# Mutating a nanobody against a bacterial DUF3303 protein

Target, a bacterial DUF3303 domain-containing protein: MLFVVLCNAKGGTSKERTERRMTWKAPEGTKLIGEYWLTNEYPNVVQIIEADNVQLMLNAISDWDDFFDISIYPAITAEEGMKNIQEMMK

Starting nanobody: QVQLQESGGGLVQPGGSLRLSCAASGSIFSISGSGWYRQVPGKERELVATIRLGDKTHFADSARGRFTISRGNAKNTVYLQMNNLKPEDTAVYYCWSTTLLLRRRSTWGQGTQVTVSS

Modelled complex:
Amino acid sequence: MLFVVLCNAKGGTSKERTERRMTWKAPEGTKLIGEYWLTNEYPNVVQIIEADNVQLMLNAISDWDDFFDISIYPAITAEEGMKNIQEMMK
Amino acid sequence: QVQLQESGGGLVQPGGSLRLSCAASGSIFSISGSGWYRQVPGKERELVATIRLGDKTHFADSARGRFTISRGNAKNTVYLQMNNLKPEDTAVYYCWSTTLLLRRRSTWGQGTQVTVSS
């Protein structure tokens, strides 16, 4: 399953967030597909994560609950979306 | 919906101790992260201590070695034990809590005053 993760940093945590990120690894059963650090005020980080189930996603993001307010959105790729549309047109 | 109530603040002499409590009520089954920030008037809030899923903790440099953070029974209360208090620890202390959900659910308390003065 694919997920888009939006992270809004809590104030005063820039050093701590960076230090933890340097050693953090995505948990077993998850795969970090992409991670983008935005120069915007919010969201500060966008991650694209593939995970076997929702519970693994919830566990993976819990490592960051103290530094970020986090929103998780189930997603599909544009390619998958286009394929689904083509199937509907048959 | 989660509601937070802080307690345990007050006036203490330098070198003294205080224990802050943050009691959560409402939809508390999925609380995953909790902690404490503090604010001196005219300054931004700063992180003090956090506790997250699996009882993993983090402390700001100013708190490390002097403060401890723990959860109570039933995991609906978070405690901040503050030892060897200094005048620079004087601030309003806010607890926060978040839920283990797909959407942001951070809630903040209204704050409790801690004053350290001789």

The site spans target helices (including L58, S62, D63, D65, D66 and F67), a strand from F68 to P74, and loop residues K10 and G11. Initially, the nanobody's CDR1 and CDR2 meet the helical surface, while CDR3 pairs with the strand. Numbering is sequential along each chain, and every mutation is in the binder. All structures and outcomes here come from computation, not from an assay.

## Round 1: K56→R

Problem: Is the predicted effect of K56→R on affinity enhancing, neutral or detrimental?

Solution: Neutral, so the starting design remains the running best. In CDR2, K56 forms a salt bridge with target D63. Arginine keeps it, rests against D63 and adds a hydrogen bond to target S62. The shared positive charge seems to be what counts.

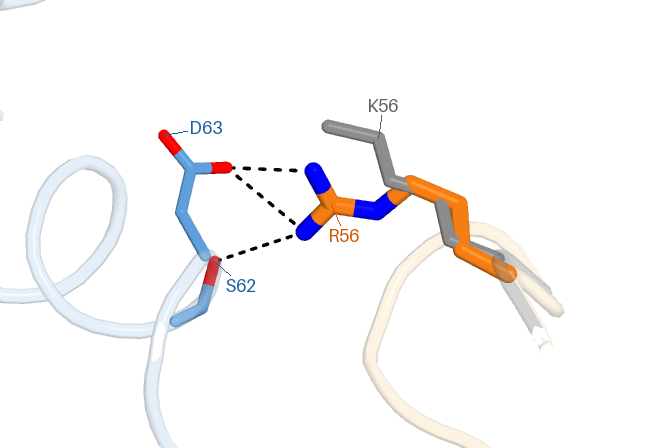
K56→R beside target S62 and D63, with the old side chain gray, the new one orange and target residues blue. Each close-up shows one of several predicted models, with close polar atoms joined by dashes; a bond that most other predictions lack is treated as absent in the text.

## Round 2: G54→N/R105→P/S106→T

Problem: Can G54→N/R105→P/S106→T be regarded as beneficial for predicted binding?

Solution: No, it is strongly detrimental and is dropped. Beforehand, G54 in CDR2 and R105 in CDR3 have no lasting target contact, while S106 hydrogen-bonds to target D69. The variant cannot be placed reliably. Proline might distort the CDR3 strand, but no mutation can be singled out.

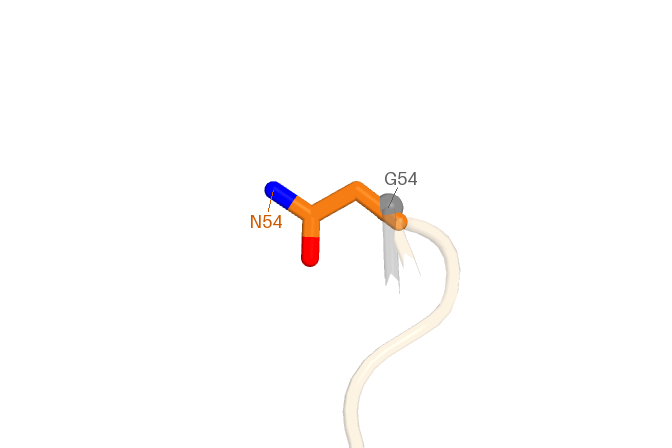
G54→N laid onto the earlier pose, with no target residue near enough to draw.

## Round 3: G33→A

Problem: Is G33→A tolerated without loss of predicted affinity?

Solution: Yes, and predicted affinity improves, making this the running best. G33 in CDR1 only grazes target D65, whereas alanine sits against it, probably filling a small gap. Binder R52 also gains a salt bridge with target D63, while binder T98 loses contact with D65.

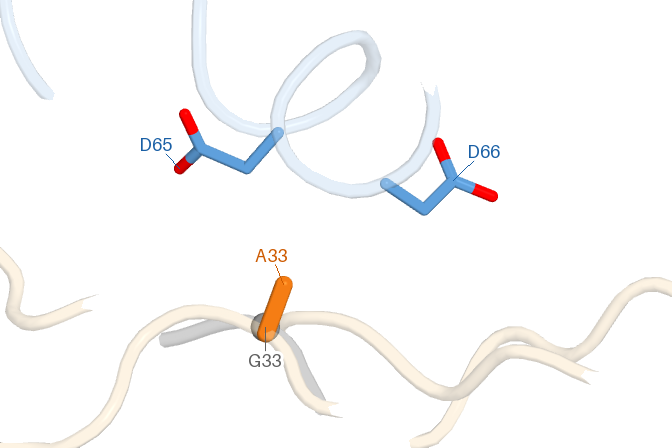
G33→A beside target D65 and D66.

## Round 4: R52→Q

Problem: Does R52→Q enhance predicted affinity, leave it alone or reduce it?

Solution: It reduces it sharply and is rejected. R52 in CDR2 forms salt bridges with target D63 and D66 and hydrogen-bonds to the D63 backbone. With neutral glutamine, no dependable binding arrangement emerges. Pairing with this acidic patch apparently outweighs any repulsion from nearby target R20.

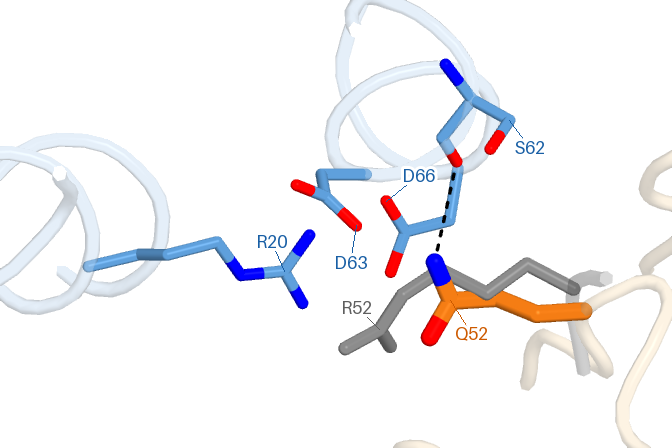
R52→Q among target R20, S62, D63 and D66.

## Round 5: S106→W

Problem: Does S106→W benefit modelled engagement of the target?

Solution: No, it is detrimental, so serine stays. In the running best, S106 hydrogen-bonds to target K10 and D69. Tryptophan keeps only the backbone bond of these, instead leaning on target K10 and D66 and bonding to the D65 backbone. Its bulk may crowd its neighbours: binder Y37, W96 and R104 lose packing against target G11, K10 and I70, respectively.

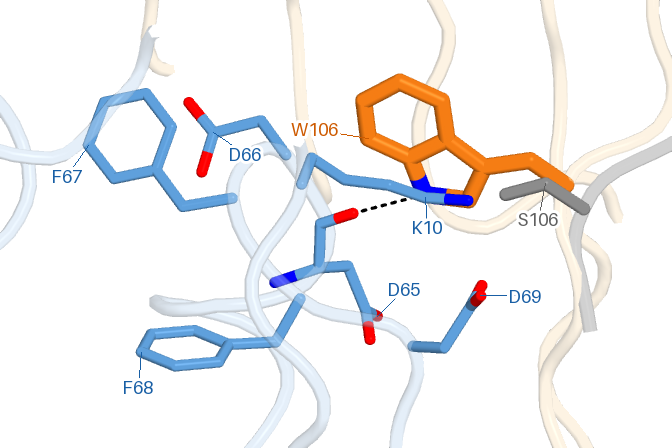
S106→W near target K10, D65, D66 and D69.

## Round 6: W96→D

Problem: Can the design take W96→D without losing predicted affinity?

Solution: No, much is lost, and tryptophan is retained. W96 in CDR3 lies against target K10 and D66. Aspartate forms a salt bridge with K10, but the binder shifts. Despite new contacts with target D65 and D66, framework Y37 leaves target G11 and binder R52 loses its bridge to target D63. A small acid probably replaces the broad ring poorly, especially near D66.

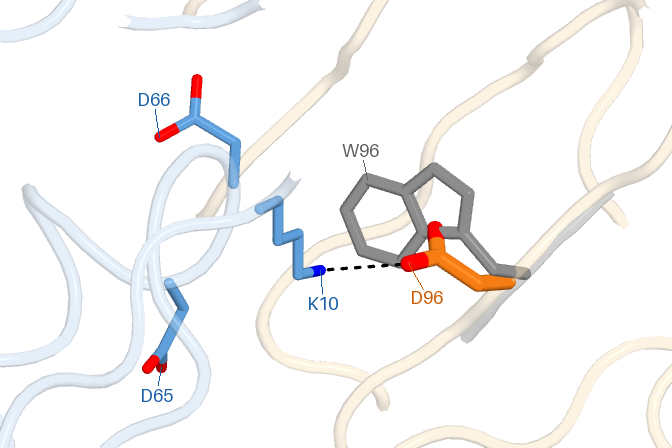
W96→D with target K10, D65 and D66.

## Round 7: R52→I/R103→Y/R104→K

Problem: How does R52→I/R103→Y/R104→K classify in the prediction: enhancing, neutral or detrimental?

Solution: Strongly detrimental, and the set is discarded. Beforehand, R52 bridges target D63 and D66. In CDR3, R103 brushes the target strand, while R104 forms a salt bridge with target D65 and pairs backbones with target I70. The variant's placement is uncertain. Given round 4, losing R52 could suffice, so the other mutations cannot be judged.

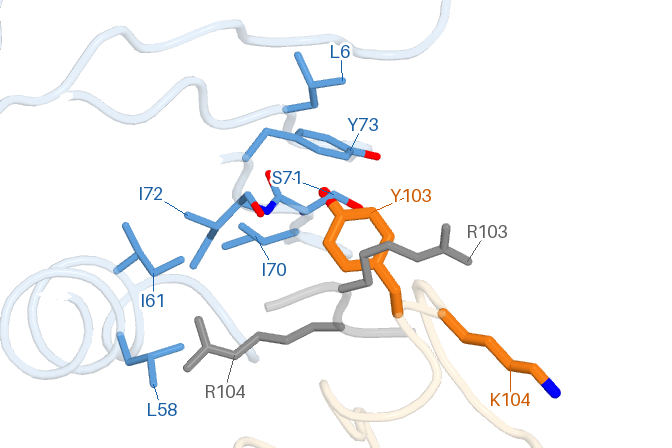
R103→Y/R104→K laid onto the earlier pose, near target L58, I61, I70, S71 and Y73.

## Round 8: I28→T/S32→N/L101→G

Problem: Is I28→T/S32→N/L101→G expected to benefit binding?

Solution: Yes, and all three enter the running best. In CDR1, position 28 has no persistent target contact either way, and N32 here lacks serine's hydrogen bond to target D65. In CDR3, L101 grazes target L58, and glycine grazes L58 and I72. Binder R52 loses bonds to target D63, and binder L102 its packing with L58. These contacts do not explain the gain, and no mutation can take individual credit.

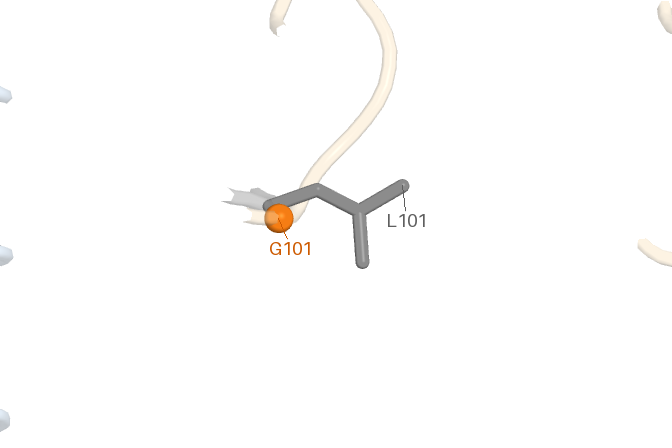
L101→G, with no target residue close enough to show.

## Round 9: N32→R/L102→I/S106→V

Problem: Is N32→R/L102→I/S106→V tolerated with predicted affinity intact?

Solution: No, it falls steeply, and the running best stands. R32 gains a salt bridge with target D65, while binder R104 loses its own. L102 in CDR3 nestles against target I72 and pairs with its backbone, whereas isoleucine bonds to target S71 instead. V106 touches target K10 but lacks serine's hydrogen bonds to K10 and D69. Disturbed strand pairing is a plausible cause, though blame cannot be apportioned.

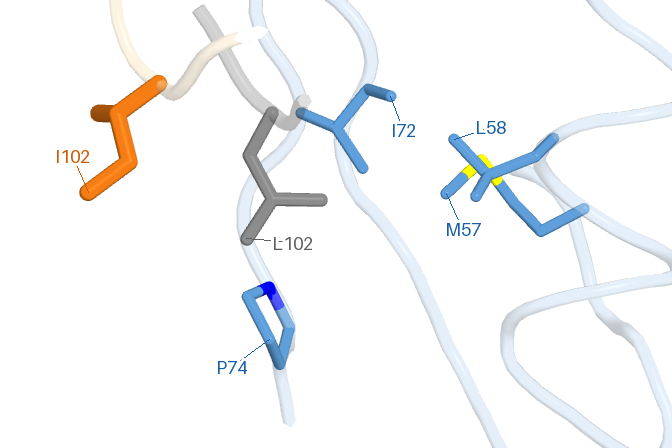
L102→I near target M57, L58, I72 and P74.

## Round 10: G101→E

Problem: Is G101→E predicted to be enhancing, neutral or detrimental?

Solution: Detrimental, so glycine stays. Glutamate still skims target L58 but no longer I72, and binder R52 regains its bonds to target D63. The contacts offer little explanation. The loop may prefer glycine's flexibility, or a charge may sit poorly near these hydrophobic residues.

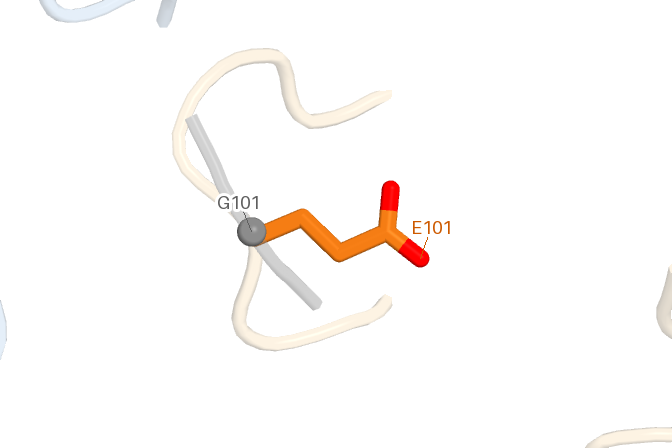
G101→E, with no target residue within drawing range.

## Round 11: S106→T

Problem: Can S106→T be considered beneficial for modelled binding?

Solution: No, it is inconsequential and is not adopted. Threonine also carries a hydroxyl and reproduces serine's hydrogen bonds to target K10 and D69. Its extra methyl group appears to fit in this background.

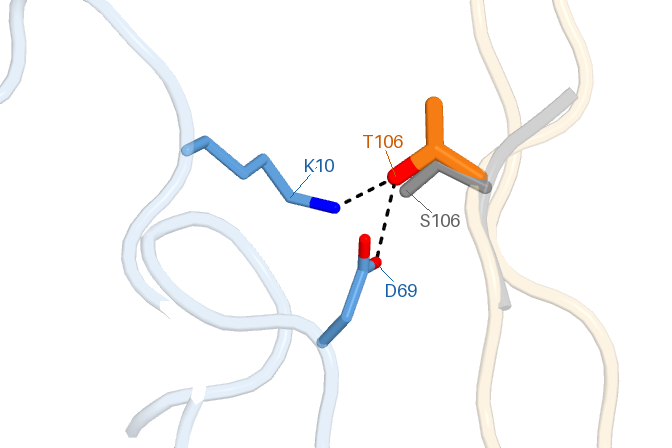
S106→T with target K10 and D69.

## Round 12: R105→I

Problem: Does predicted affinity survive R105→I?

Solution: Yes, it even improves, giving a new running best. R105 now hydrogen-bonds to target S71, and isoleucine trades that for packing against target D69. Binder R52 and R104 also settle against target D66 and I70, respectively. Beta-branched residues favor extended backbones, so isoleucine may steady CDR3 along the target strand.

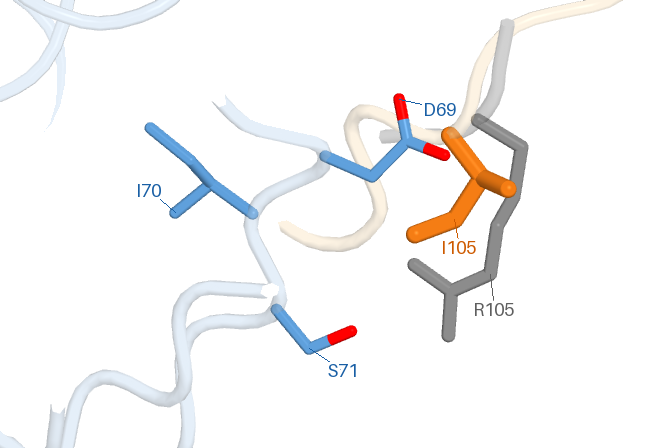
R105→I beside target D69, I70 and S71.

## Round 13: N32→E/K56→R/G101→N

Problem: Is the computed effect of N32→E/K56→R/G101→N enhancing, neutral or detrimental?

Solution: Strongly detrimental, and none is kept. N32, which by now hydrogen-bonds to target D65, gives way to a like charge beside that aspartate. R56 keeps the bridge to target D63 and adds bonds to S62, while N101 loses glycine's light touch on target L58 and I72. Binder L102, R103 and I105 each lose contact with part of the target strand. Since K56→R was neutral earlier, repulsion at 32 or the loss of G101 seems likelier to be responsible.

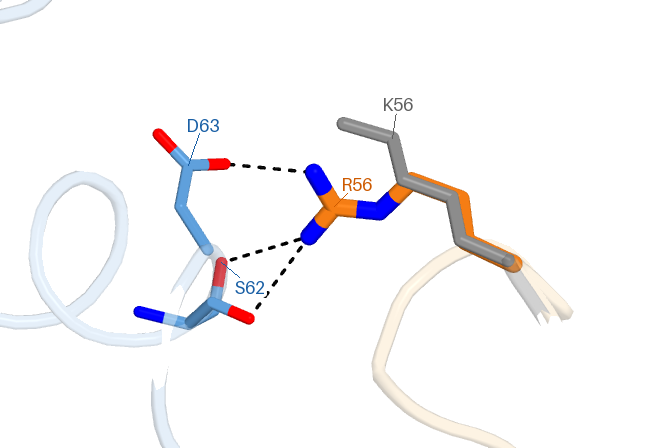
K56→R next to target S62 and D63.

## Round 14: S106→T

Problem: With I105 present, is S106→T beneficial for predicted engagement?

Solution: No, it is strongly detrimental, and serine remains. Threonine keeps a hydrogen bond to target D69 but loses the bond to K10 and the backbone bond to D69. Binder I105 and R52 lose packing against target D69 and D66, respectively. Only position 105 differs from round 11, so adjacent beta-branched residues may be hard to accommodate here.

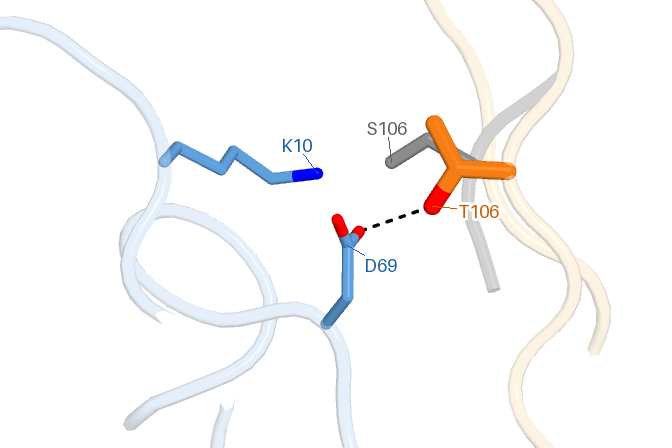
S106→T in the I105 background, with target K10 and D69.

## Round 15: S106→G

Problem: Is S106→G tolerated without a drop in predicted affinity?

Solution: No, the drop is large, and the mutation is set aside. Glycine preserves the backbone bond to target D69 but has no hydroxyl for K10 and D69, which probably explains the loss. In the framework, Y37 stops resting on target G11, while L47 meets target F67.

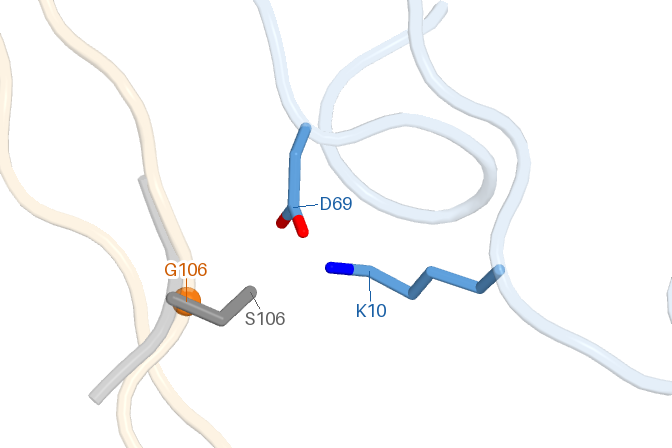
S106→G near target K10 and D69.

## Round 16: R52→Q/K56→R/S106→D

Problem: Is R52→Q/K56→R/S106→D expected to enhance, preserve or weaken binding?

Solution: The predicted weakening is severe, and the running best is unchanged. Beforehand, R52 and K56 pair with target D66 and D63, and S106 bonds to target K10 and D69. The variant has no trustworthy placement. R52→Q alone had this effect earlier, and D106 might also repel D69.

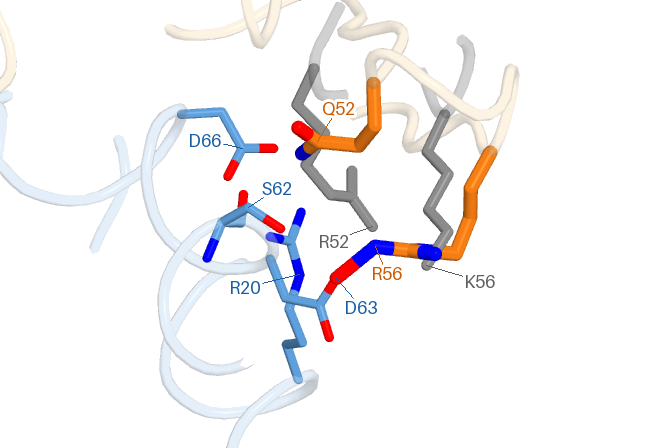
R52→Q/K56→R near target R20, S62, D63 and D66.

## The final design and what the target wants

The overall best, from round 12, carries I28→T/S32→N/G33→A/L101→G/R105→I: QVQLQESGGGLVQPGGSLRLSCAASGSTFSINASGWYRQVPGKERELVATIRLGDKTHFADSARGRFTISRGNAKNTVYLQMNNLKPEDTAVYYCWSTTLGLRRISTWGQGTQVTVSS

It is predicted to bind far better than the starting design, with a confidently modelled interface.

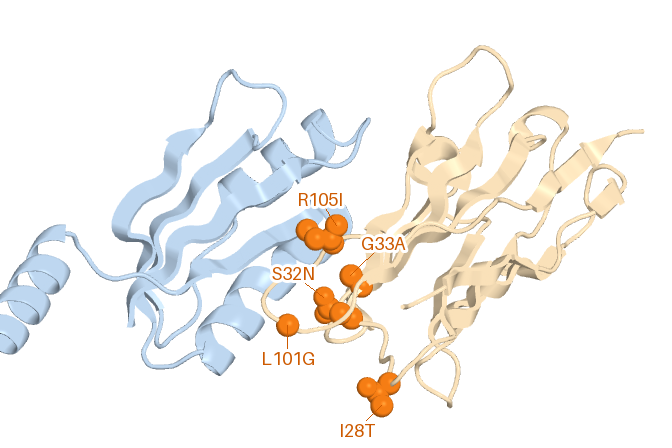
The final complex, with the target pale blue, the binder pale orange and side chains that differ from the start as orange spheres.

At the acidic patch of target D63, D65 and D66, the predictions favor positive partners: arginine at binder position 52 and lysine or arginine at 56. Binder R104 also pairs with D65, though it is never tested alone. Against D65, they favor alanine over glycine at 33, with neutral, polar N32 alongside.

Along the target strand, the favored designs preserve backbone pairing from binder L102 and R104, with glycine at 101 and isoleucine at 105. Near target K10, they keep the broad ring of W96 and a small hydroxyl side chain at 106, specifically serine when I105 is present.

The predictions argue against neutralizing R52, putting acids at 96 or 101 (and possibly 32), and either enlarging S106 to tryptophan or removing its side chain. A new salt bridge does not guarantee a predicted gain, and a mutation that is harmless in one background can be costly in the next.